Substitutions in a helical minibinder against a YPDG domain-containing protein

The binder covered a patch of strands and loops on a YPDG domain-containing protein from Staphylococcus pseudintermedius. Acidic side chains lay across this surface, with threonines and prolines offering places to pack between them. All structures and binding outcomes here were computed predictions, and none was measured.

Target sequence: GSSEETPVKVTVDTPDSGNHDPGYEEGHTKPNVPVEVPQTKDPNVPPGTTFEIPPAGIPEGWTAEVDPDDGTVTVTPPADATPGTSVDIPVKVTYPDGSSEETPVKVTVDTPDSGNHDPGYEEGHTKPNVPVEVPQTKR

Starting binder sequence: SSEDEELRRARRAAYRRSLENLTRMEEATENAYRNLERKIAERPSPGLRESLRRTAELLRRIRARMARLRRALAQ

Predicted starting complex, target first:
Amino acid sequence: GSSEETPVKVTVDTPDSGNHDPGYEEGHTKPNVPVEVPQTKDPNVPPGTTFEIPPAGIPEGWTAEVDPDDGTVTVTPPADATPGTSVDIPVKVTYPDGSSEETPVKVTVDTPDSGNHDPGYEEGHTKPNVPVEVPQTKR
Amino acid sequence: SSEDEELRRARRAAYRRSLENLTRMEEATENAYRNLERKIAERPSPGLRESLRRTAELLRRIRARMARLRRALAQ
Repeated sequence: GSSEETPVKVTVDTPDSGNHDPGYEEGHTKPNVPVEVPQTKDPNVPPGTTFEIPPAGIPEGWTAEVDPDDGTVTVTPPADATPGTSVDIPVKVTYPDGSSEETPVKVTVDTPDSGNHDPGYEEGHTKPNVPVEVPQTKR
Repeated sequence: SSEDEELRRARRAAYRRSLENLTRMEEATENAYRNLERKIAERPSPGLRESLRRTAELLRRIRARMARLRRALAQ
């Protein structure tokens, strides 16, 4: 062996933003109750990726933050949030190769008394509309 | 290297952003804690006490994350 070593491997792969698709499932919570929404759409986000939430993207009265290293978002609606309200909070994802993208985390405020009693057929049976592929939280 | 400096700068900016957002969250969570204390003083209940305990735990987690970020930014 006196031939040249191959000193370096070149890592010219697809840009991280084209090879990863981080994202969040919709979060559900109550007024004044925080919800944690982890980044679960892409479990293979590269090490060194950073996450940010610009303050301008946070609705008045709401708080939100994201762990800049692992992407877990925590969102808290205000105590006076209207049940049924949904907001989208932008998360900017910046990869180690400098590419970036934004992905929203949607959080919906559930009604505080929805189904919290003897859910009784009183409340759930008499909804003649769509028999609820989804909970009735659209307000 | 220049690339390493750029990555460090981007990470520090993200950390500062997280601290800003955590500060607002800490304030809101402290406010929630006080509101729960007031409700308990008026009408105690096991559910309210449990909510108070959970809120205190959340505050502790927020503050621990803020402390970690501050240490990282001081380096």

On the first helix of the 75-residue binder, Ala14 lay against target Glu52, Asn21 and Leu22 against target Glu65, and Met25 across target Thr63, Ala64, Glu65 and Thr74. On the second helix, Arg61, Arg65 and Arg68 formed salt bridges with the target's acidic group of Glu36, Glu65 and Asp67. All substitutions were in the binder. Each mutant was made from, and compared with, the best design so far, called the template.

Mutant 1. With Asn21Gln and Ala32Ser, the binder was predicted to bind far less avidly. Binder Asn21 had hydrogen-bonded to the backbone of target Ile53, while Ala32 only grazed target Asn32. The mutant could not be placed reliably, so neither substitution could be singled out.

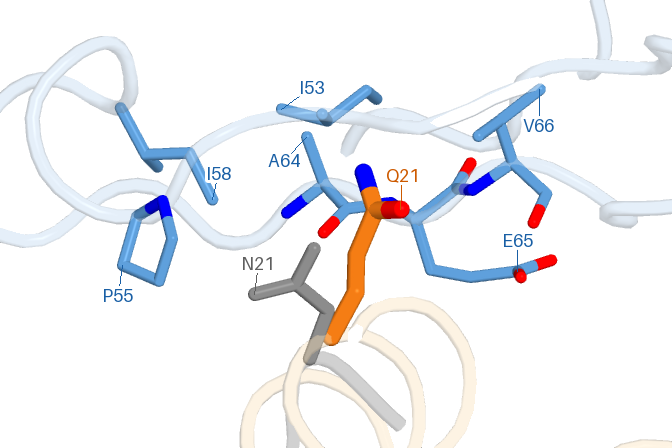
Asn21Gln overlaid on the template's pose, with the old side chain gray, the new one orange, and target residues including Ile53 and Glu65 blue. Each close-up shows one of several predicted models, with close polar atoms joined by dashes; the discussion ignores those that don't recur across predictions.

Mutant 2. Asn21Gln and Leu58Ile on the binder: predicted binding was sharply down against the template. Binder Leu58, on the second helix, had rested on target Pro34. Both changes were conservative, adding a methylene to one side chain and moving a branch in the other, yet no dependable complex emerged to explain the loss.

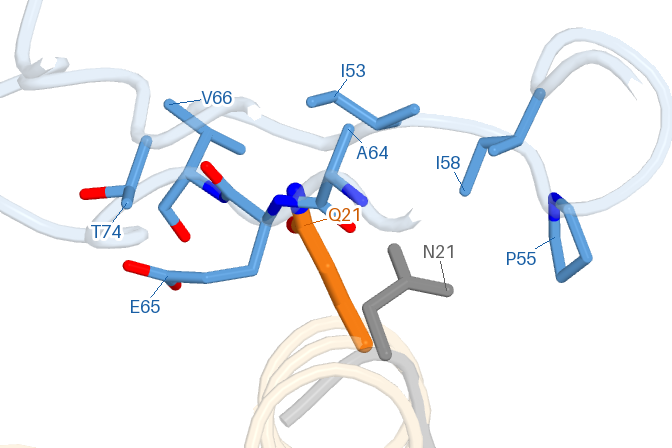
Asn21Gln overlaid on the template's pose, near target Ile53, Glu65 and Thr74.

Mutant 3. The Met25Leu and Ala32Val variant lost much of its predicted affinity. Binder Leu25 only brushed target Thr63 and Thr76, and Val32 remained marginal to target Asn32. The binder shifted, and its Asn21 lost the hydrogen bond to target Ile53. Shorter, branched leucine probably could not lie along the strands as methionine had.

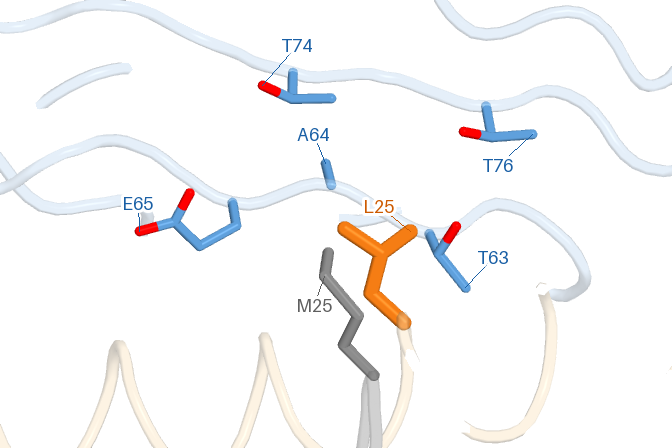
Met25Leu beside target Thr63, Ala64, Glu65, Thr74 and Thr76.

Mutant 4. In a word, the prediction for Ala14Ile was worse, and by a wide margin. Binder Ala14 had sat against target Glu52, and the mutant had no credible placement. A bulkier side chain may have been hard to accommodate as this template sat on the target.

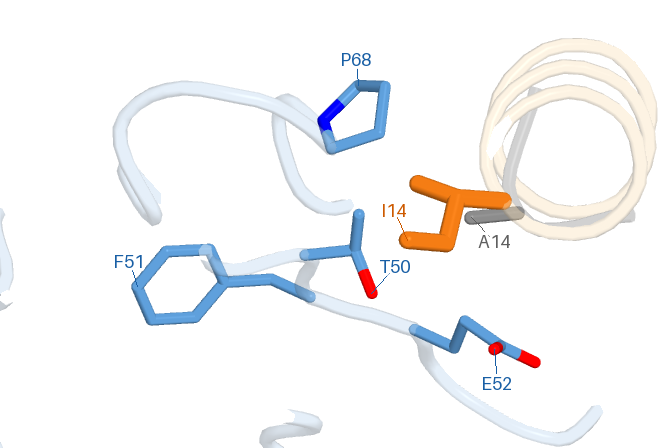
Ala14Ile overlaid on the template's pose, near target Thr50, Phe51 and Glu52.

Mutant 5. With Ala32Ser and Ser51Asp, the binder was expected to bind much less avidly. Its Ala32 had scarcely reached the target, and its Ser51 had no steady partner. In a different pose, Ser32 met target Thr14 and Gly18 and hydrogen-bonded to Asn19, while Asp51 met target Pro15 and hydrogen-bonded to Ser17. These contacts lay outside the original site and apparently did not compensate for the move.

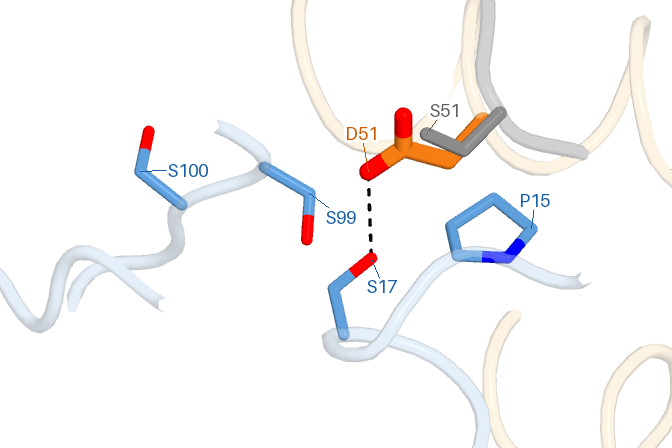
Ser51Asp near target Pro15 and Ser17, with the old binder overlaid on the new pose.

Mutant 6. Ala14Ile and Asn21Gln on the binder: computed binding fell far below the template's. The original residues had touched target Glu52, Ile53 and Glu65, but the new contacts could not be established. Ala14Ile alone had already produced a large loss, and glutamine did not rescue it.

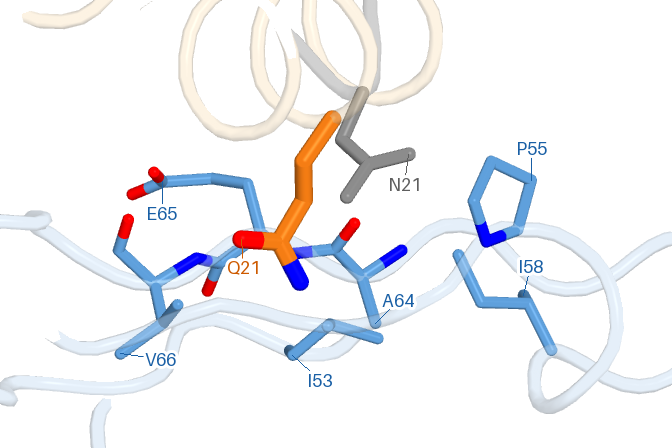
Asn21Gln overlaid on the template's pose, near target Ile53, Pro55 and Glu65.

Mutant 7. The Asn35Asp variant roughly kept its predicted affinity. The pose shifted, but neither residue at binder position 35 held a steady target contact, which probably explained why the added charge mattered little. The substitution was not carried forward.

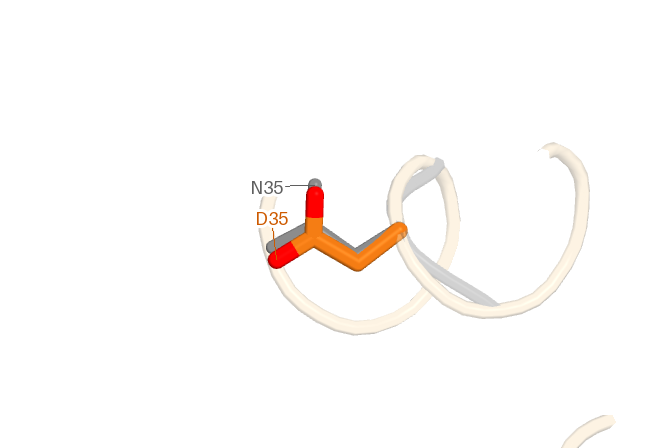
Asn35Asp, with the old binder overlaid on the new pose and no target residue close enough to draw.

Mutant 8. The short verdict on Met25Leu was much worse predicted binding. Binder Met25 had spanned target Thr63, Ala64, Glu65 and Thr74, whereas the leucine mutant found no reliable pose. This substitution was therefore damaging without Ala32Val, suggesting that hydrophobicity alone was insufficient here.

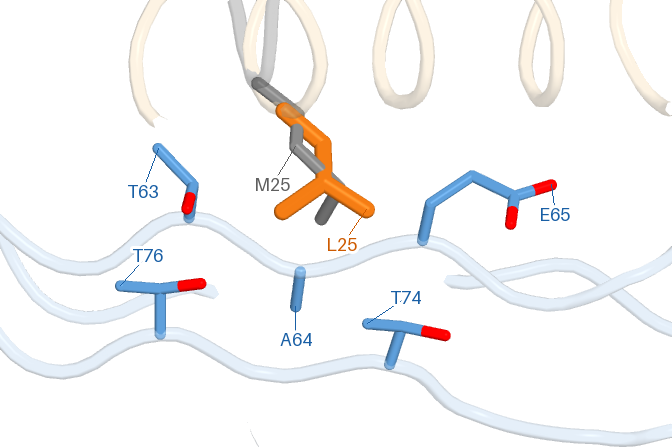
Met25Leu with target Thr63, Glu65 and Thr74.

Mutant 9. With Ala14Arg and Met25Phe, the modelled binder bound far less avidly. Arginine might in principle have paired with target Glu52, alanine's former neighbour, but no trustworthy complex was obtained. A rigid ring may also have suited the patch around target Thr63 less than flexible methionine did, though the effects could not be separated.

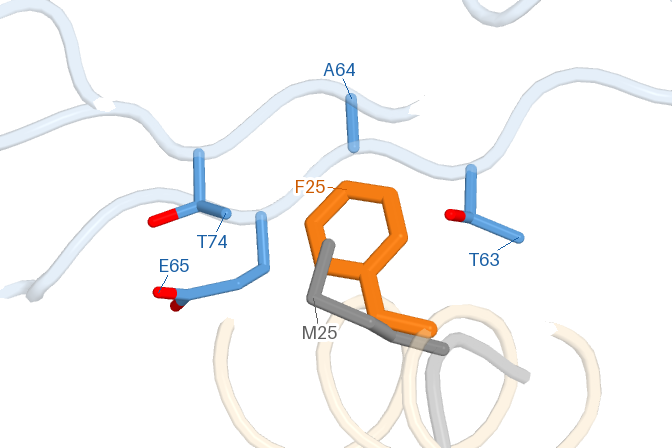
Met25Phe overlaid on the template's pose, near target Thr63, Ala64, Glu65 and Thr74.

Mutant 10. Leu7Glu and Leu22Ala on the binder: predicted binding was up against the template. Binder Glu7 only skimmed target Pro96, where leucine had packed, and Ala22 still touched target Glu65. The binder shifted so that its Met25 also reached target Val75 and Thr76, and its Ala28 met Thr76. Binder Ser18 and Asn21 lost their hydrogen bonds to target Glu65 and Ile53, respectively, and binder Arg17 left Ile53. The smaller residue at 22 may have let the helix settle differently. Both substitutions entered the template.

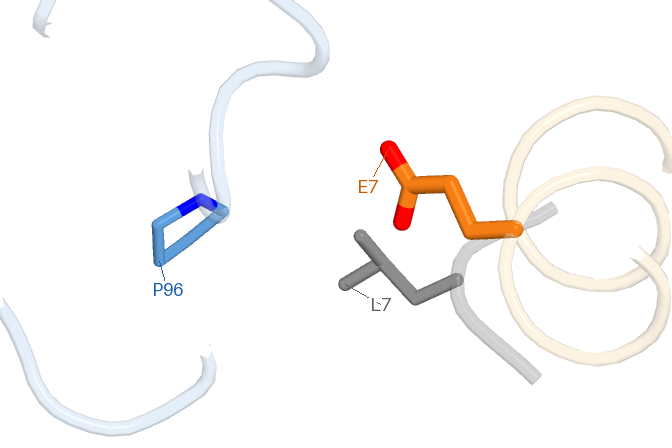
Leu7Glu beside target Pro96.

Mutant 11. The Asn21Gln variant lost predicted affinity. In a shifted pose, binder Gln21 kept asparagine's contact with target Glu65 and restored the hydrogen bond to the target's Ile53 backbone. The contacts did not explain the loss, and the recovered bond was not enough to improve the design.

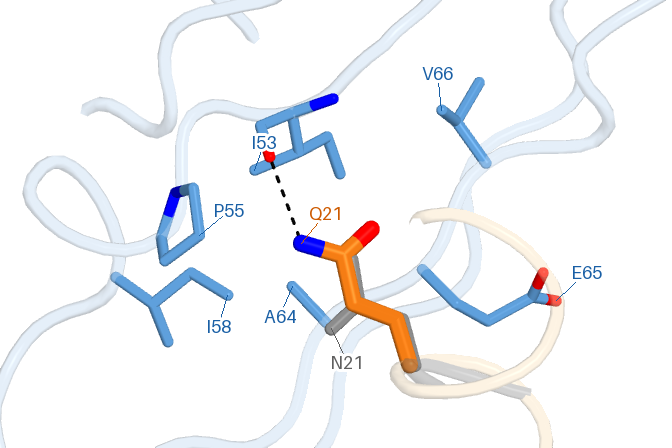
Asn21Gln near target Ile53 and Glu65, with the old binder overlaid on the new pose.

Mutant 12. Summed up briefly, Asn21Arg with Met25Tyr was predicted to be far worse. Binder Asn21 had touched target Glu65, and Met25 had packed broadly across the strands carrying target Thr63 and Thr74. Both replacements were larger and may have crowded the interface, but there was no reliable pose to confirm this.

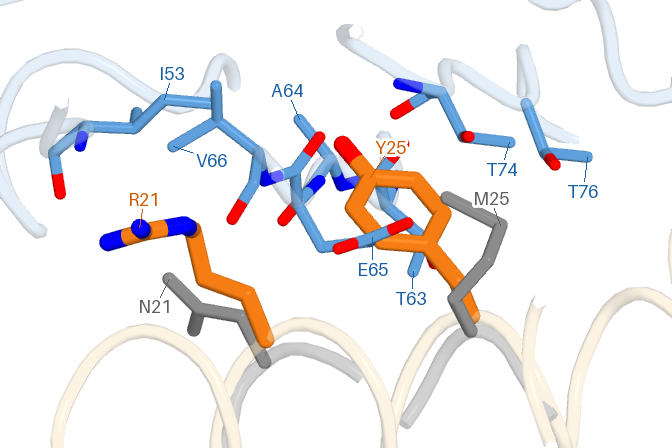
Met25Tyr and Asn21Arg overlaid on the template's pose, near target Ile53, Thr63, Glu65 and Thr74.

Mutant 13. With Ala22Leu, the binder was predicted to hold the target far less tightly. Restoring leucine where alanine had met target Glu65 left no convincing placement. This mutant differed from the start only by Leu7Glu, so the gain in mutant 10 appeared to depend on binder Ala22. Whether Glu7 added anything remained unknown.

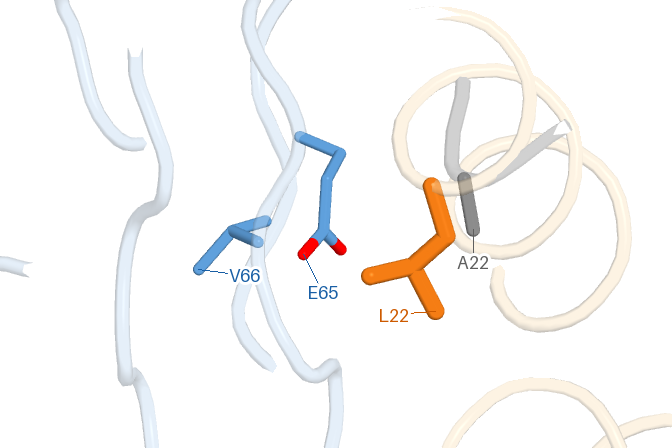
Ala22Leu overlaid on the template's pose, near target Glu65 and Val66.

Mutant 14. Asn21Arg on the binder: modelled binding was steeply down against the template. Binder Asn21 had lain against target Glu65, yet a positive charge there yielded no dependable complex. Arginine's size may have outweighed any attraction to the acid.

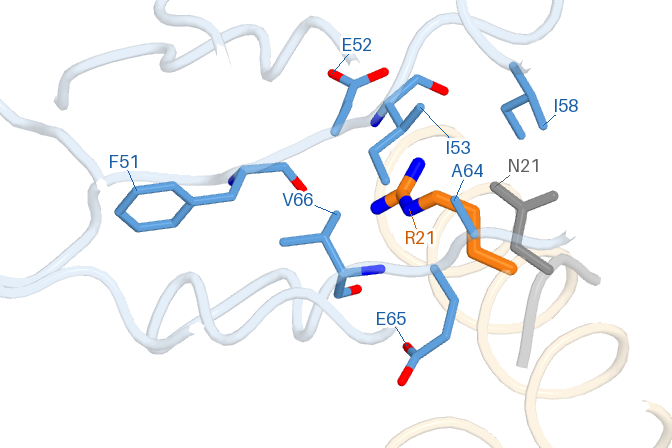
Asn21Arg overlaid on the template's pose, near target Glu52, Ile53 and Glu65.

Mutant 15. The Met25Leu variant lost a great deal of predicted affinity. Binder Leu25 kept target Thr63 and Thr74 but gave up Ala64, Glu65, Val75 and Thr76. As the pose shifted, binder Ser18 regained its hydrogen bond to target Glu65, and binder Ala32 left target Pro34. Methionine's reach again seemed important.

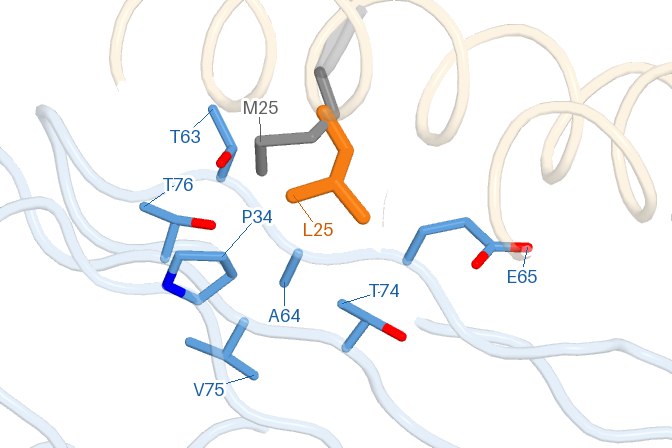
Met25Leu among target Pro34, Thr63, Thr74, Val75 and Thr76.

Mutant 16. For Ala14Asn, the computed verdict was much worse. A polar amide replaced the methyl group that had rested on target Glu52, and the binder could not be positioned with confidence. The position may have preferred nonpolar packing, since a partly buried amide is costly without hydrogen-bond partners.

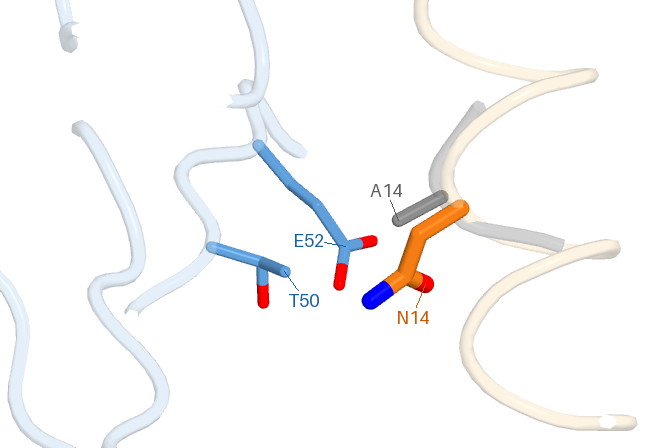
Ala14Asn overlaid on the template's pose, near target Thr50 and Glu52.

Mutant 17. With Ala14Ile, the binder was expected to bind more avidly. Its Ile14 lay against target Glu52 as alanine had, while the pose shifted and binder Ser18 lost a hydrogen bond to the backbone of target Val66. The same substitution had been very costly in mutant 4, so the repositioning after Leu7Glu and Leu22Ala had perhaps made room for a larger nonpolar group. Ile14 joined the template.

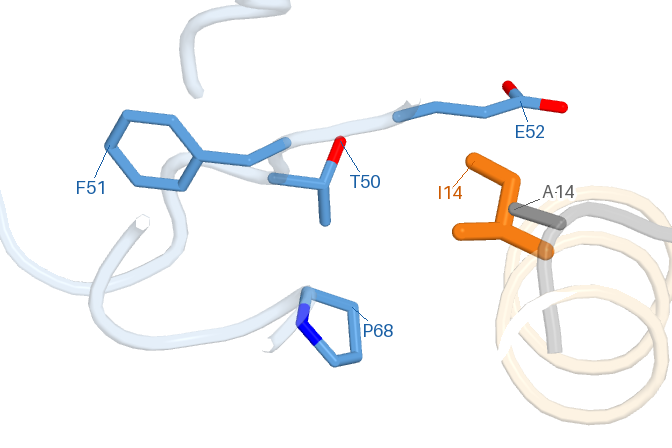
Ala14Ile beside target Thr50, Phe51, Glu52 and Pro68.

Mutant 18. Asn21Gln and Leu58Ile on the binder: predicted binding rose above the template's. Binder Gln21 stayed against target Glu65 and added a hydrogen bond to the target's Ile53 backbone. Binder Ile58 kept target Pro34 and Glu36 and exchanged Thr74 for Val35. In the shifted pose, binder Ala28, Ala32 and Thr55 gained target Thr63, Asn32 and Pro34, respectively. Binder Met25 left target Thr76, and binder Thr29 and Ala32 left Pro34. Neither substitution was isolated on this template, so both were carried forward and shared the credit. Their opposite result in mutant 2 pointed to a dependence on the intervening changes.

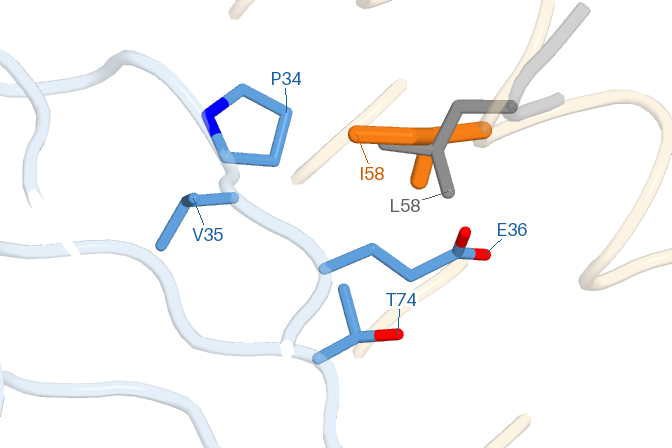
Leu58Ile beside target Pro34, Val35, Glu36 and Thr74.

Mutant 19. The Ile14Arg and Arg68Glu variant suffered a large loss of predicted affinity. Binder Ile14 had covered target Thr50 and Glu52, and Arg68 had formed a salt bridge with target Asp67. The binder adopted a different pose in which neither new residue held a steady contact. Lost packing and repulsion between acids were both plausible causes.

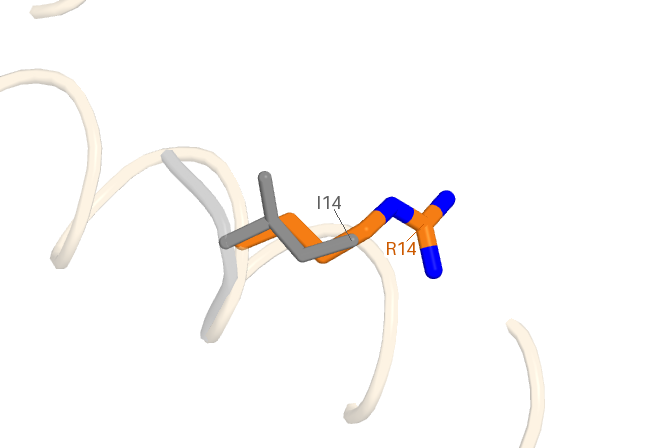
Ile14Arg, with the old binder overlaid on the new pose and no target residue close enough to draw.

The best design was mutant 18, carrying Leu7Glu, Ala14Ile, Asn21Gln, Leu22Ala and Leu58Ile. It was predicted to bind far better than the start, with a confidently modelled interface.

Final binder sequence: SSEDEEERRARRAIYRRSLEQATRMEEATENAYRNLERKIAERPSPGLRESLRRTAEILRRIRARMARLRRALAQ

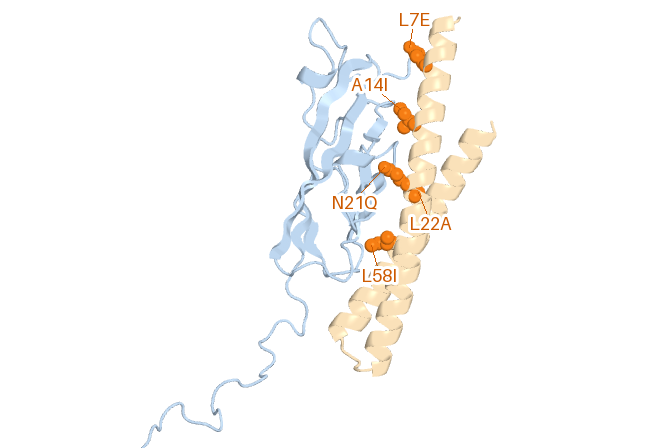
The final complex, with the target pale blue, the binder pale orange and side chains that differ from the start as orange spheres.

On the binder's first helix, the predictions favored flexible methionine at 25 across target Thr63, Ala64, Glu65, Thr74 and Val75, together with small alanine at 22. Once Glu7 and Ala22 were present, they favored nonpolar isoleucine at 14 against target Thr50 and Glu52. Glutamine at 21, reaching the target's Ile53 backbone, was favored only after that, paired with isoleucine at binder position 58 against target Pro34, Val35 and Glu36.

Around this core, the best model retained binder Tyr15 against target Pro68 and Asp69, and salt bridges from binder Arg61 to target Glu36, Arg65 to Glu65 and Asp67, and Arg68 to Asp67. Binder Arg17 also paired with target Glu52. These contacts suggested keeping an aromatic residue at 15 and positive charges facing the acids, although none was tested alone.

The predictions disfavored leucine at binder positions 22 and 25, asparagine at 14 and arginine at 21. Aromatic residues at 25, arginine at 14 and glutamate at 68 also fared poorly, but only paired substitutions tested them. Overall, the predictions favored a close fit along the first helix over extra charge or an extra hydrogen bond, and the side chains that fitted depended on the substitutions already in place.